The target is an RNA recognition motif: MQENNKLYVGNLPYTIDDDALANLFAGIEGVEVAEAKVIIDKFSGRSKGFGFVTVANDEMAQVAITAMNGKEVEGREIVVNIAKPMTNRDDRRPSGGGRQNYGRTYR

The starting binder is a nanobody, numbered sequentially along its chain: QVQLVESGGGLVQAGASLRLSCAASGSISDSYSNSMGWYRQAPGKQRELVAAIILKFDVINYADSVKGRFTISRDRAKNMVYLQMNSLKPEDTAVYYCNFRRFKKGKITTSWGQGTQVTVSS

A model of the two together, with the target as the first chain:
Amino acid sequence: MQENNKLYVGNLPYTIDDDALANLFAGIEGVEVAEAKVIIDKFSGRSKGFGFVTVANDEMAQVAITAMNGKEVEGREIVVNIAKPMTNRDDRRPSGGGRQNYGRTYR
Amino acid sequence: QVQLVESGGGLVQAGASLRLSCAASGSISDSYSNSMGWYRQAPGKQRELVAAIILKFDVINYADSVKGRFTISRDRAKNMVYLQMNSLKPEDTAVYYCNFRRFKKGKITTSWGQGTQVTVSS
């Protein structure tokens, strides 16, 4: 059930918006970008310096990682890896029986 | 709206070099969402990426088959993009197209030139 076609892209220059993020990946041989989204701080309206790129399949995701991870963009070495799934099938709703993520311990 | 004209193609022998040029006219702005590039199409094959440059960043990508042999560059003042092609091989034979690509709200618009033929004989 895990999708391996969504990429986390970190250490982005703050000037990068959704369209620029899509553009960065669309120029890679063998990569088809389906969606790109930069995460914005709702309070300030500014980029948080990371986002997500969805490509057509998991093979394209690996091609994109190989091409872009560590690449310098405006003086920053960006980070590209497979995004963690937002929902895990062995996990219930965040509030409820079975607890969410493991290892949560109050001190 | 954006017009692109390629030049510099020709017939050469394997191992030779060529430099392609693409002149852009019309409204082009440097933007993180805009790119220019070179694609090529051999007879009976699909058009494929050769090299791309993202305008405001100058971030460059190459197809694996041309890495180390081809270099894309640009002259911002003249609205020109170049493709220096070294160590040419017969499999580089194709029509080479310049393109301009704009992303806006997830939508891609693409302008193409007419193409310039490159033929590499063995």

All structures and binding changes described here are a computational model's predictions, not experimental observations.

## Mutant 1: S35V

S35V, in the binder's CDR1 loop, was predicted to be strongly deleterious. The serine had formed a hydrogen bond with target N23, and with valine in its place the nanobody could not be positioned reliably. Valine has no hydroxyl, so losing that bond is a plausible cause.

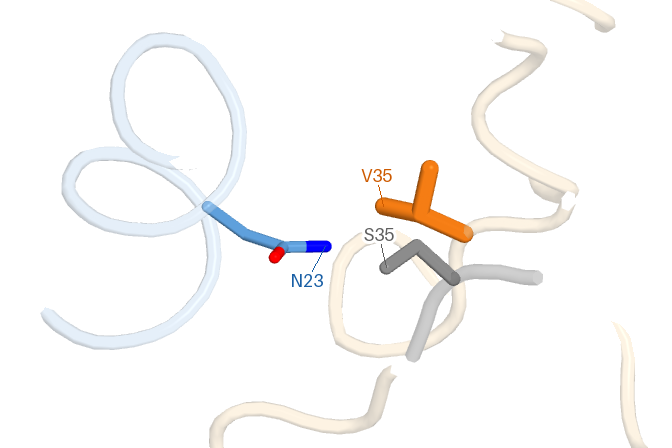
S35V beside target N23, with the old side chain in gray, the new one in orange and the target in blue. Dashes in these pictures mark polar contacts in a single prediction; the text goes by what most predictions agree on, which may be fewer bonds.

## Mutant 2: S33F and V59I

Pairing S33F in CDR1 with V59I in CDR2 was also predicted to be strongly deleterious. S33 had rested against target D19, and V59 against target L24, K71 and V73. Both replacements add bulk and may have crowded the interface, but no dependable complex emerged, and neither mutation can be blamed alone.

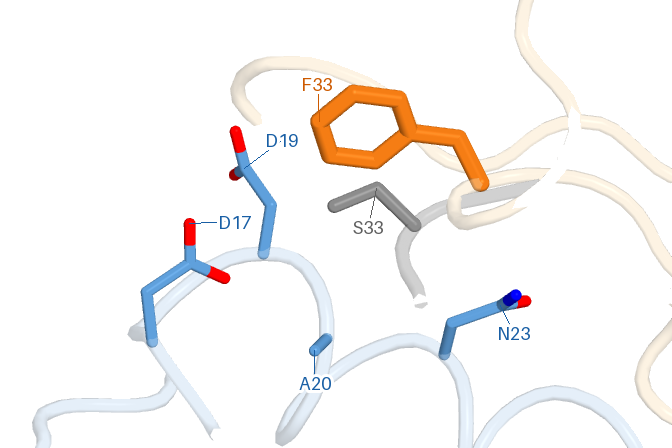
S33F with target D17, D19, A20 and N23.

## Mutant 3: N34F

The prediction for N34F in CDR1 was deleterious. N34 had hydrogen-bonded to target N23 through its backbone, which phenylalanine could in principle also do. The large ring may have disturbed the loop, though the mutant's placement was too uncertain to tell.

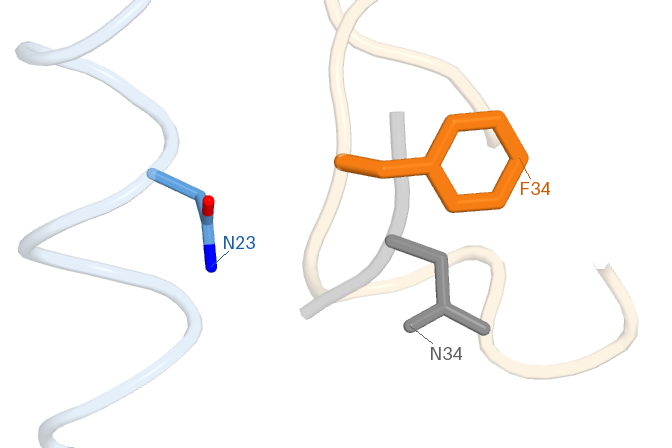
N34F next to target N23.

## Mutant 4: R101E

R101E, a charge reversal in CDR3, was predicted to be strongly deleterious. The arginine had lain against target A26, whereas the mutant had no convincing binding mode. This face of the target carries acidic residues, including D19 and E29, so the added negative charge may have been repelled.

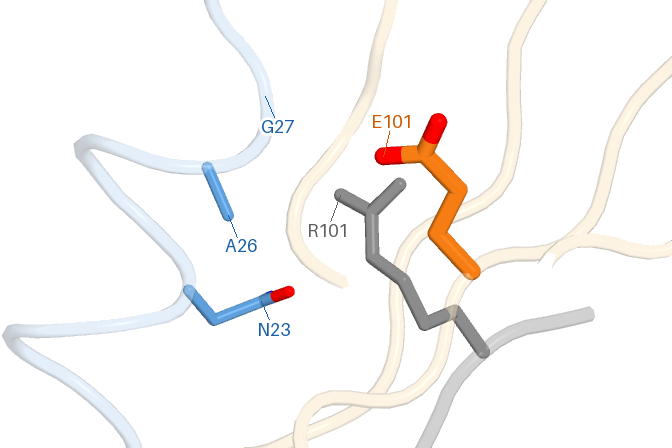
R101E near target N23, A26 and G27.

## Mutant 5: N61S and F103Y

Together, N61S in CDR2 and F103Y in CDR3 were predicted to be deleterious. N61 had touched target G27 and hydrogen-bonded to target K71, while F103 had covered D19, A22, N23 and A26 on a target helix. Serine shortens one side chain and tyrosine adds a hydroxyl to the other. Either could have mattered, and there was no trustworthy structure to inspect.

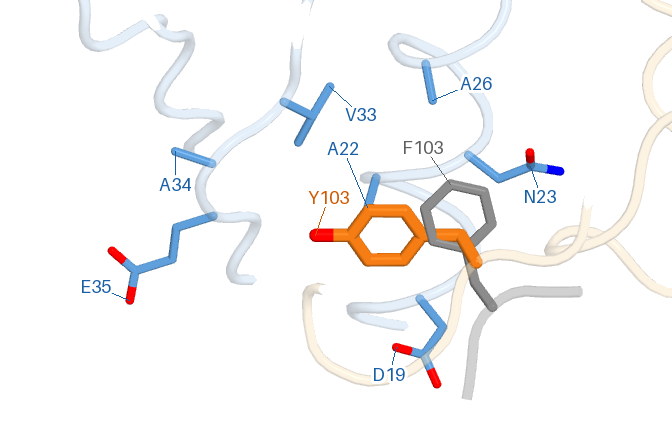
F103Y with target residues including D19, A22, N23 and A26.

## Mutant 6: F57L

F57L in CDR2 was predicted to be beneficial and replaced the starting design as the baseline. Phenylalanine had contacted target I16, L24, V73 and E74, a largely hydrophobic patch. Leucine kept all but L24, and binder A63 lost contact with target E29. With no contact gained, the benefit may reflect an easier fit for a smaller, nonaromatic side chain.

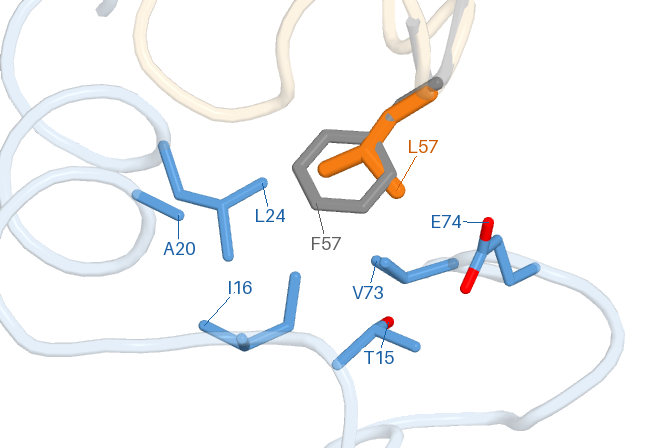
F57L among target residues including I16, L24, V73 and E74.

## Mutant 7: L57G

Removing that side chain with L57G was predicted to be roughly neutral, and the baseline kept leucine. Glycine made no lasting contact with the target, while binder Y32 traded target T15 for A20. Leucine's contacts with target I16, V73 and E74 therefore seemed dispensable, or their loss was offset elsewhere.

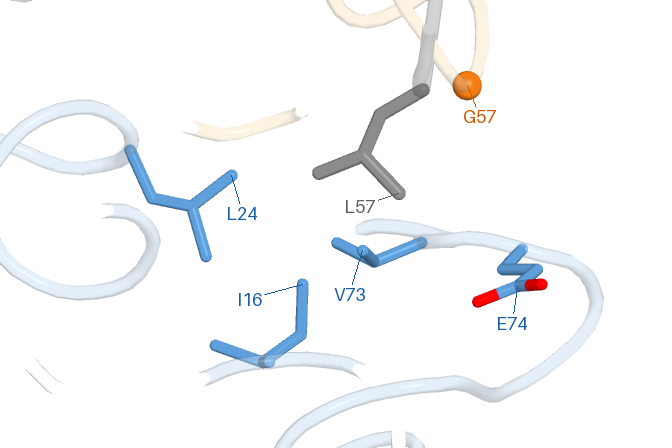
L57G with target I16, L24, V73 and E74.

## Mutant 8: S35V

On the baseline carrying F57L, S35V was again predicted to be strongly deleterious. The hydroxyl that had bonded to target N23 was gone, and once more no reliable complex resulted. The agreement across both backgrounds suggests that this spot suits a small polar residue.

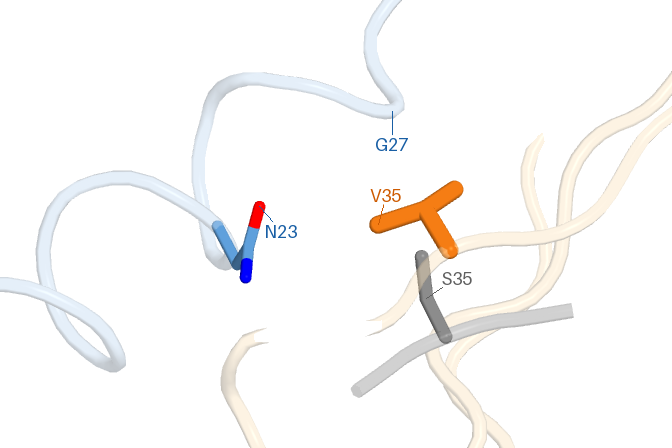
S35V beside target N23 and G27.

## Mutant 9: I54D

I54D in CDR2 came out as deleterious in the prediction. Isoleucine had nestled against target N23 and L24, and aspartate exchanged this for a hydrogen bond to N23. Binder S33 gained contact with target N23 and a hydrogen bond to the backbone of target A20. Binder Y32, however, lost its contact with target T15 and its hydrogen bonds to target N23 and E74. The new bonds apparently could not repay those losses and the cost of putting a charge near a hydrophobic surface.

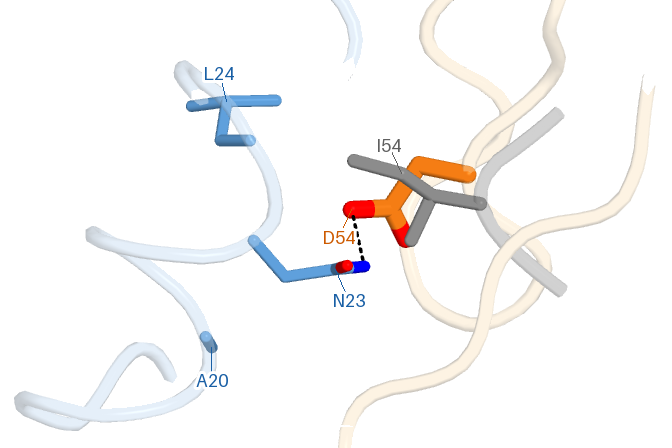
I54D with target A20, N23 and L24.

## Mutant 10: K105H and G106Y

The neighboring CDR3 mutations K105H and G106Y were predicted to be deleterious. Both positions had made backbone hydrogen bonds to target D19. H105 kept its bond, but Y106 only grazed target D18, D19, E35 and A36, while binder Y32 gained contact with target A20. The cost could lie in the missing bond, in the loss of lysine's positive charge near acidic residues, or in both.

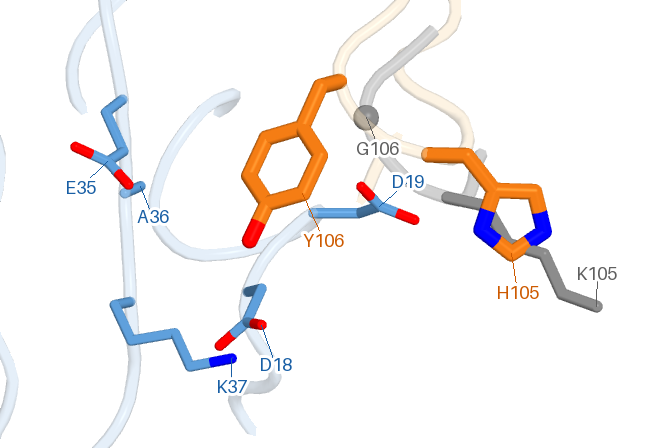
K105H and G106Y near target D18, D19, E35, A36 and K37.

## Mutant 11: L57I

L57I was predicted to be beneficial and was carried into the baseline. Where leucine had reached target I16, V73 and E74, isoleucine retained only E74, and binder Y32 picked up target A20. Isoleucine branches closer to the backbone and might favor a useful loop shape, but the contacts alone did not explain the gain.

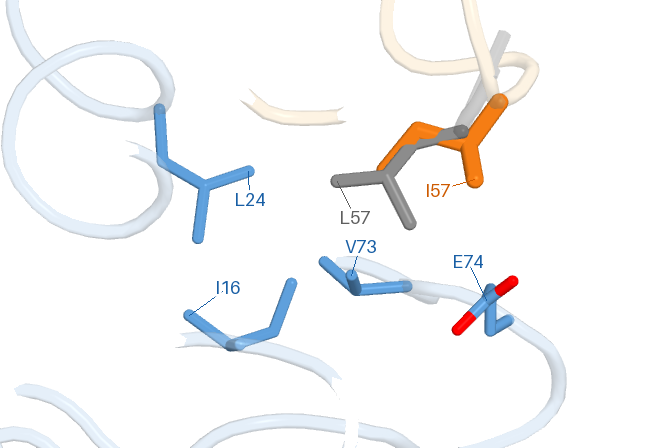
L57I with target I16, L24, V73 and E74.

## Mutant 12: I57A

Trimming the same position with I57A was predicted to be deleterious. Alanine only brushed target E74, binder Y32 lost target A20, and binder V59 gained contact with target K71. Since glycine had roughly matched leucine, this suggests a particular advantage of isoleucine's shape more than a general need for bulk.

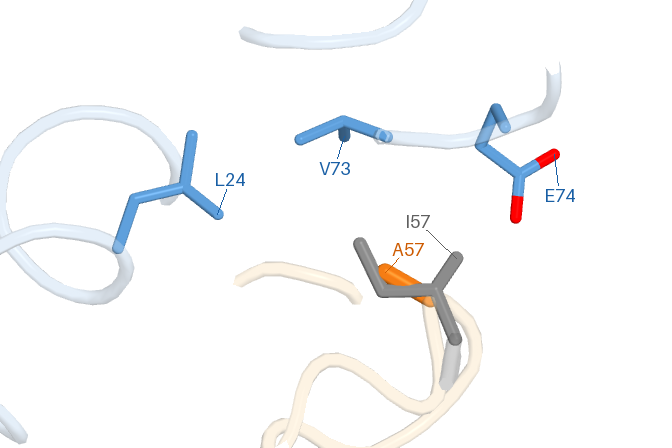
I57A near target L24, V73 and E74.

## Mutant 13: I60T

The predicted effect of I60T in CDR2 was about neutral, leaving the baseline unchanged. Threonine made the same backbone hydrogen bond to target K71 as isoleucine. A contact made through the main chain can survive a change of side chain, which probably explains the tolerance.

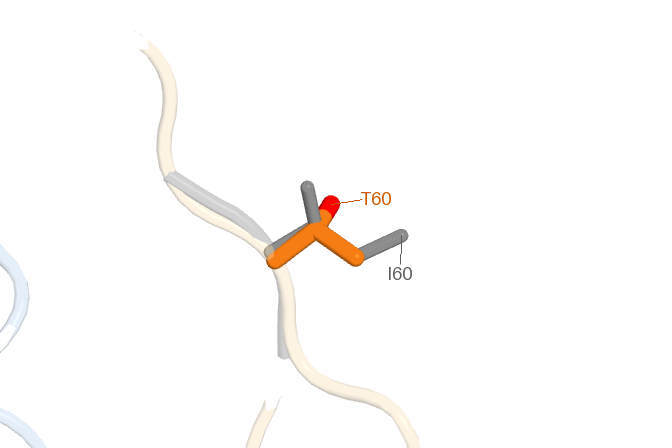
I60T, with no target residue close enough to be drawn.

## Mutant 14: N34V and F103H

Combining N34V in CDR1 with F103H in CDR3 was predicted to be strongly beneficial, and both joined the baseline. V34 preserved the backbone hydrogen bond to target N23. H103 stayed against target D19, A22 and N23 but no longer reached A26. Elsewhere, binder R101 gained a hydrogen bond to target N23, binder A52 met target G27, and binder Y32 let go of target A20.

Valine may have steadied the backbone where the bulkier phenylalanine had not, and the smaller, polar histidine ring may have suited target D19 and N23. Neither mutation was tried alone, so the credit belongs to the pair.

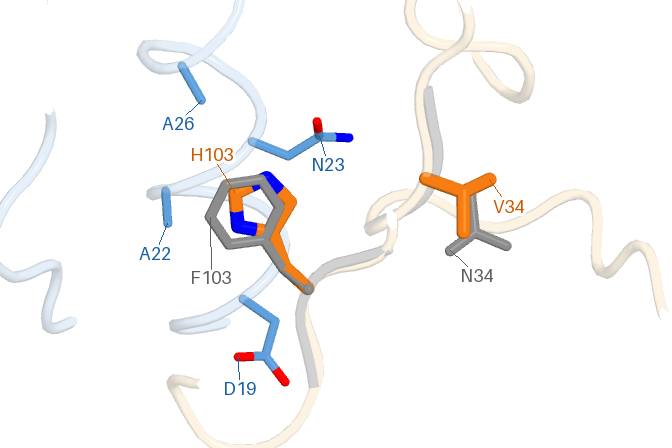
N34V and F103H with target D19, A22, N23 and A26.

## Mutant 15: I57Y

I57Y was predicted to be strongly deleterious. Tyrosine reached target I16 and V73 as well as E74, which isoleucine had already touched, so broader contact did not mean better predicted binding. Taken with the earlier benefit of replacing phenylalanine, this suggests that an aromatic ring fits poorly here.

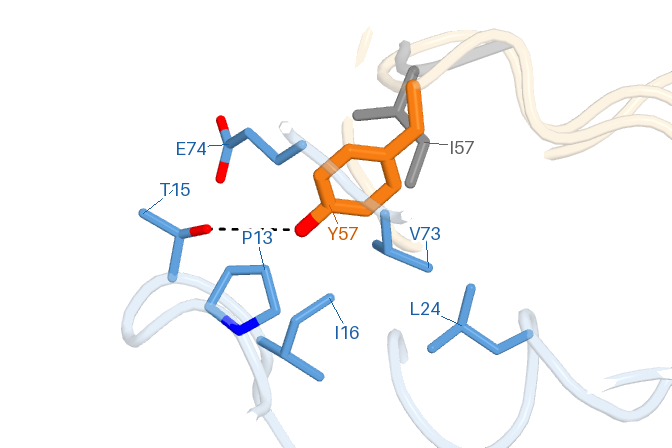
I57Y among target P13, T15, I16, L24, V73 and E74.

## Mutant 16: H103Y

For H103Y, the prediction was deleterious. Tyrosine kept histidine's contacts with target D19, A22 and N23 and added A26, while binder Y32 regained target A20. Those contacts offered no clear reason for the decline, though the larger ring may have sat less comfortably against the helix.

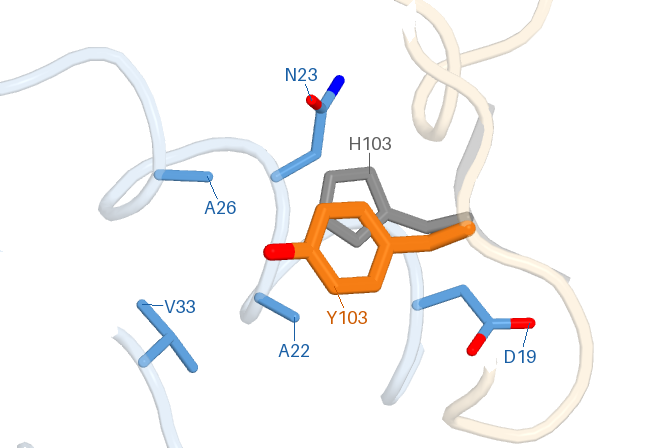
H103Y with target D19, A22, N23, A26 and V33.

## What the predictions favor

The best design was mutant 14, which differed from the start by N34V, F57I and F103H. It was predicted to be far better than the starting nanobody, with a confidently modeled interface.

Its sequence: QVQLVESGGGLVQAGASLRLSCAASGSISDSYSVSMGWYRQAPGKQRELVAAIILKIDVINYADSVKGRFTISRDRAKNMVYLQMNSLKPEDTAVYYCNFRRHKKGKITTSWGQGTQVTVSS

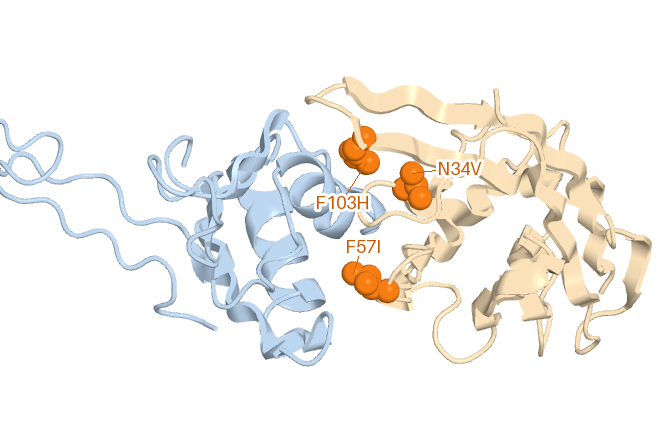
The final complex, with the target in pale blue, the binder in pale orange and the side chains that differ from the start as orange spheres.

The modeled interface centered on target N23, which formed hydrogen bonds with binder S35 and R101 and with the backbone at binder positions 32 and 34. Around it, binder Y32 bonded to target E74, binder I60 and N61 to target K71, and the backbone of binder K105 and G106 to target D19. Binder I54 and V59 covered the hydrophobic target L24.

For a binder to this target, the predictions favor a small hydroxyl side chain at 35, a hydrophobic one at 54, isoleucine at 57, arginine at 101, and valine at 34 together with histidine at 103. Position 60 accepts either isoleucine or threonine. They disfavor valine at 35, acidic residues at 54 or 101, large aromatic rings at 34 or 57, and tyrosine at 103, as well as the pairs S33F with V59I, N61S with F103Y, and K105H with G106Y. Overall, they favor preserving the hydrogen bonds around target N23 over adding bulk to touch more of the surface.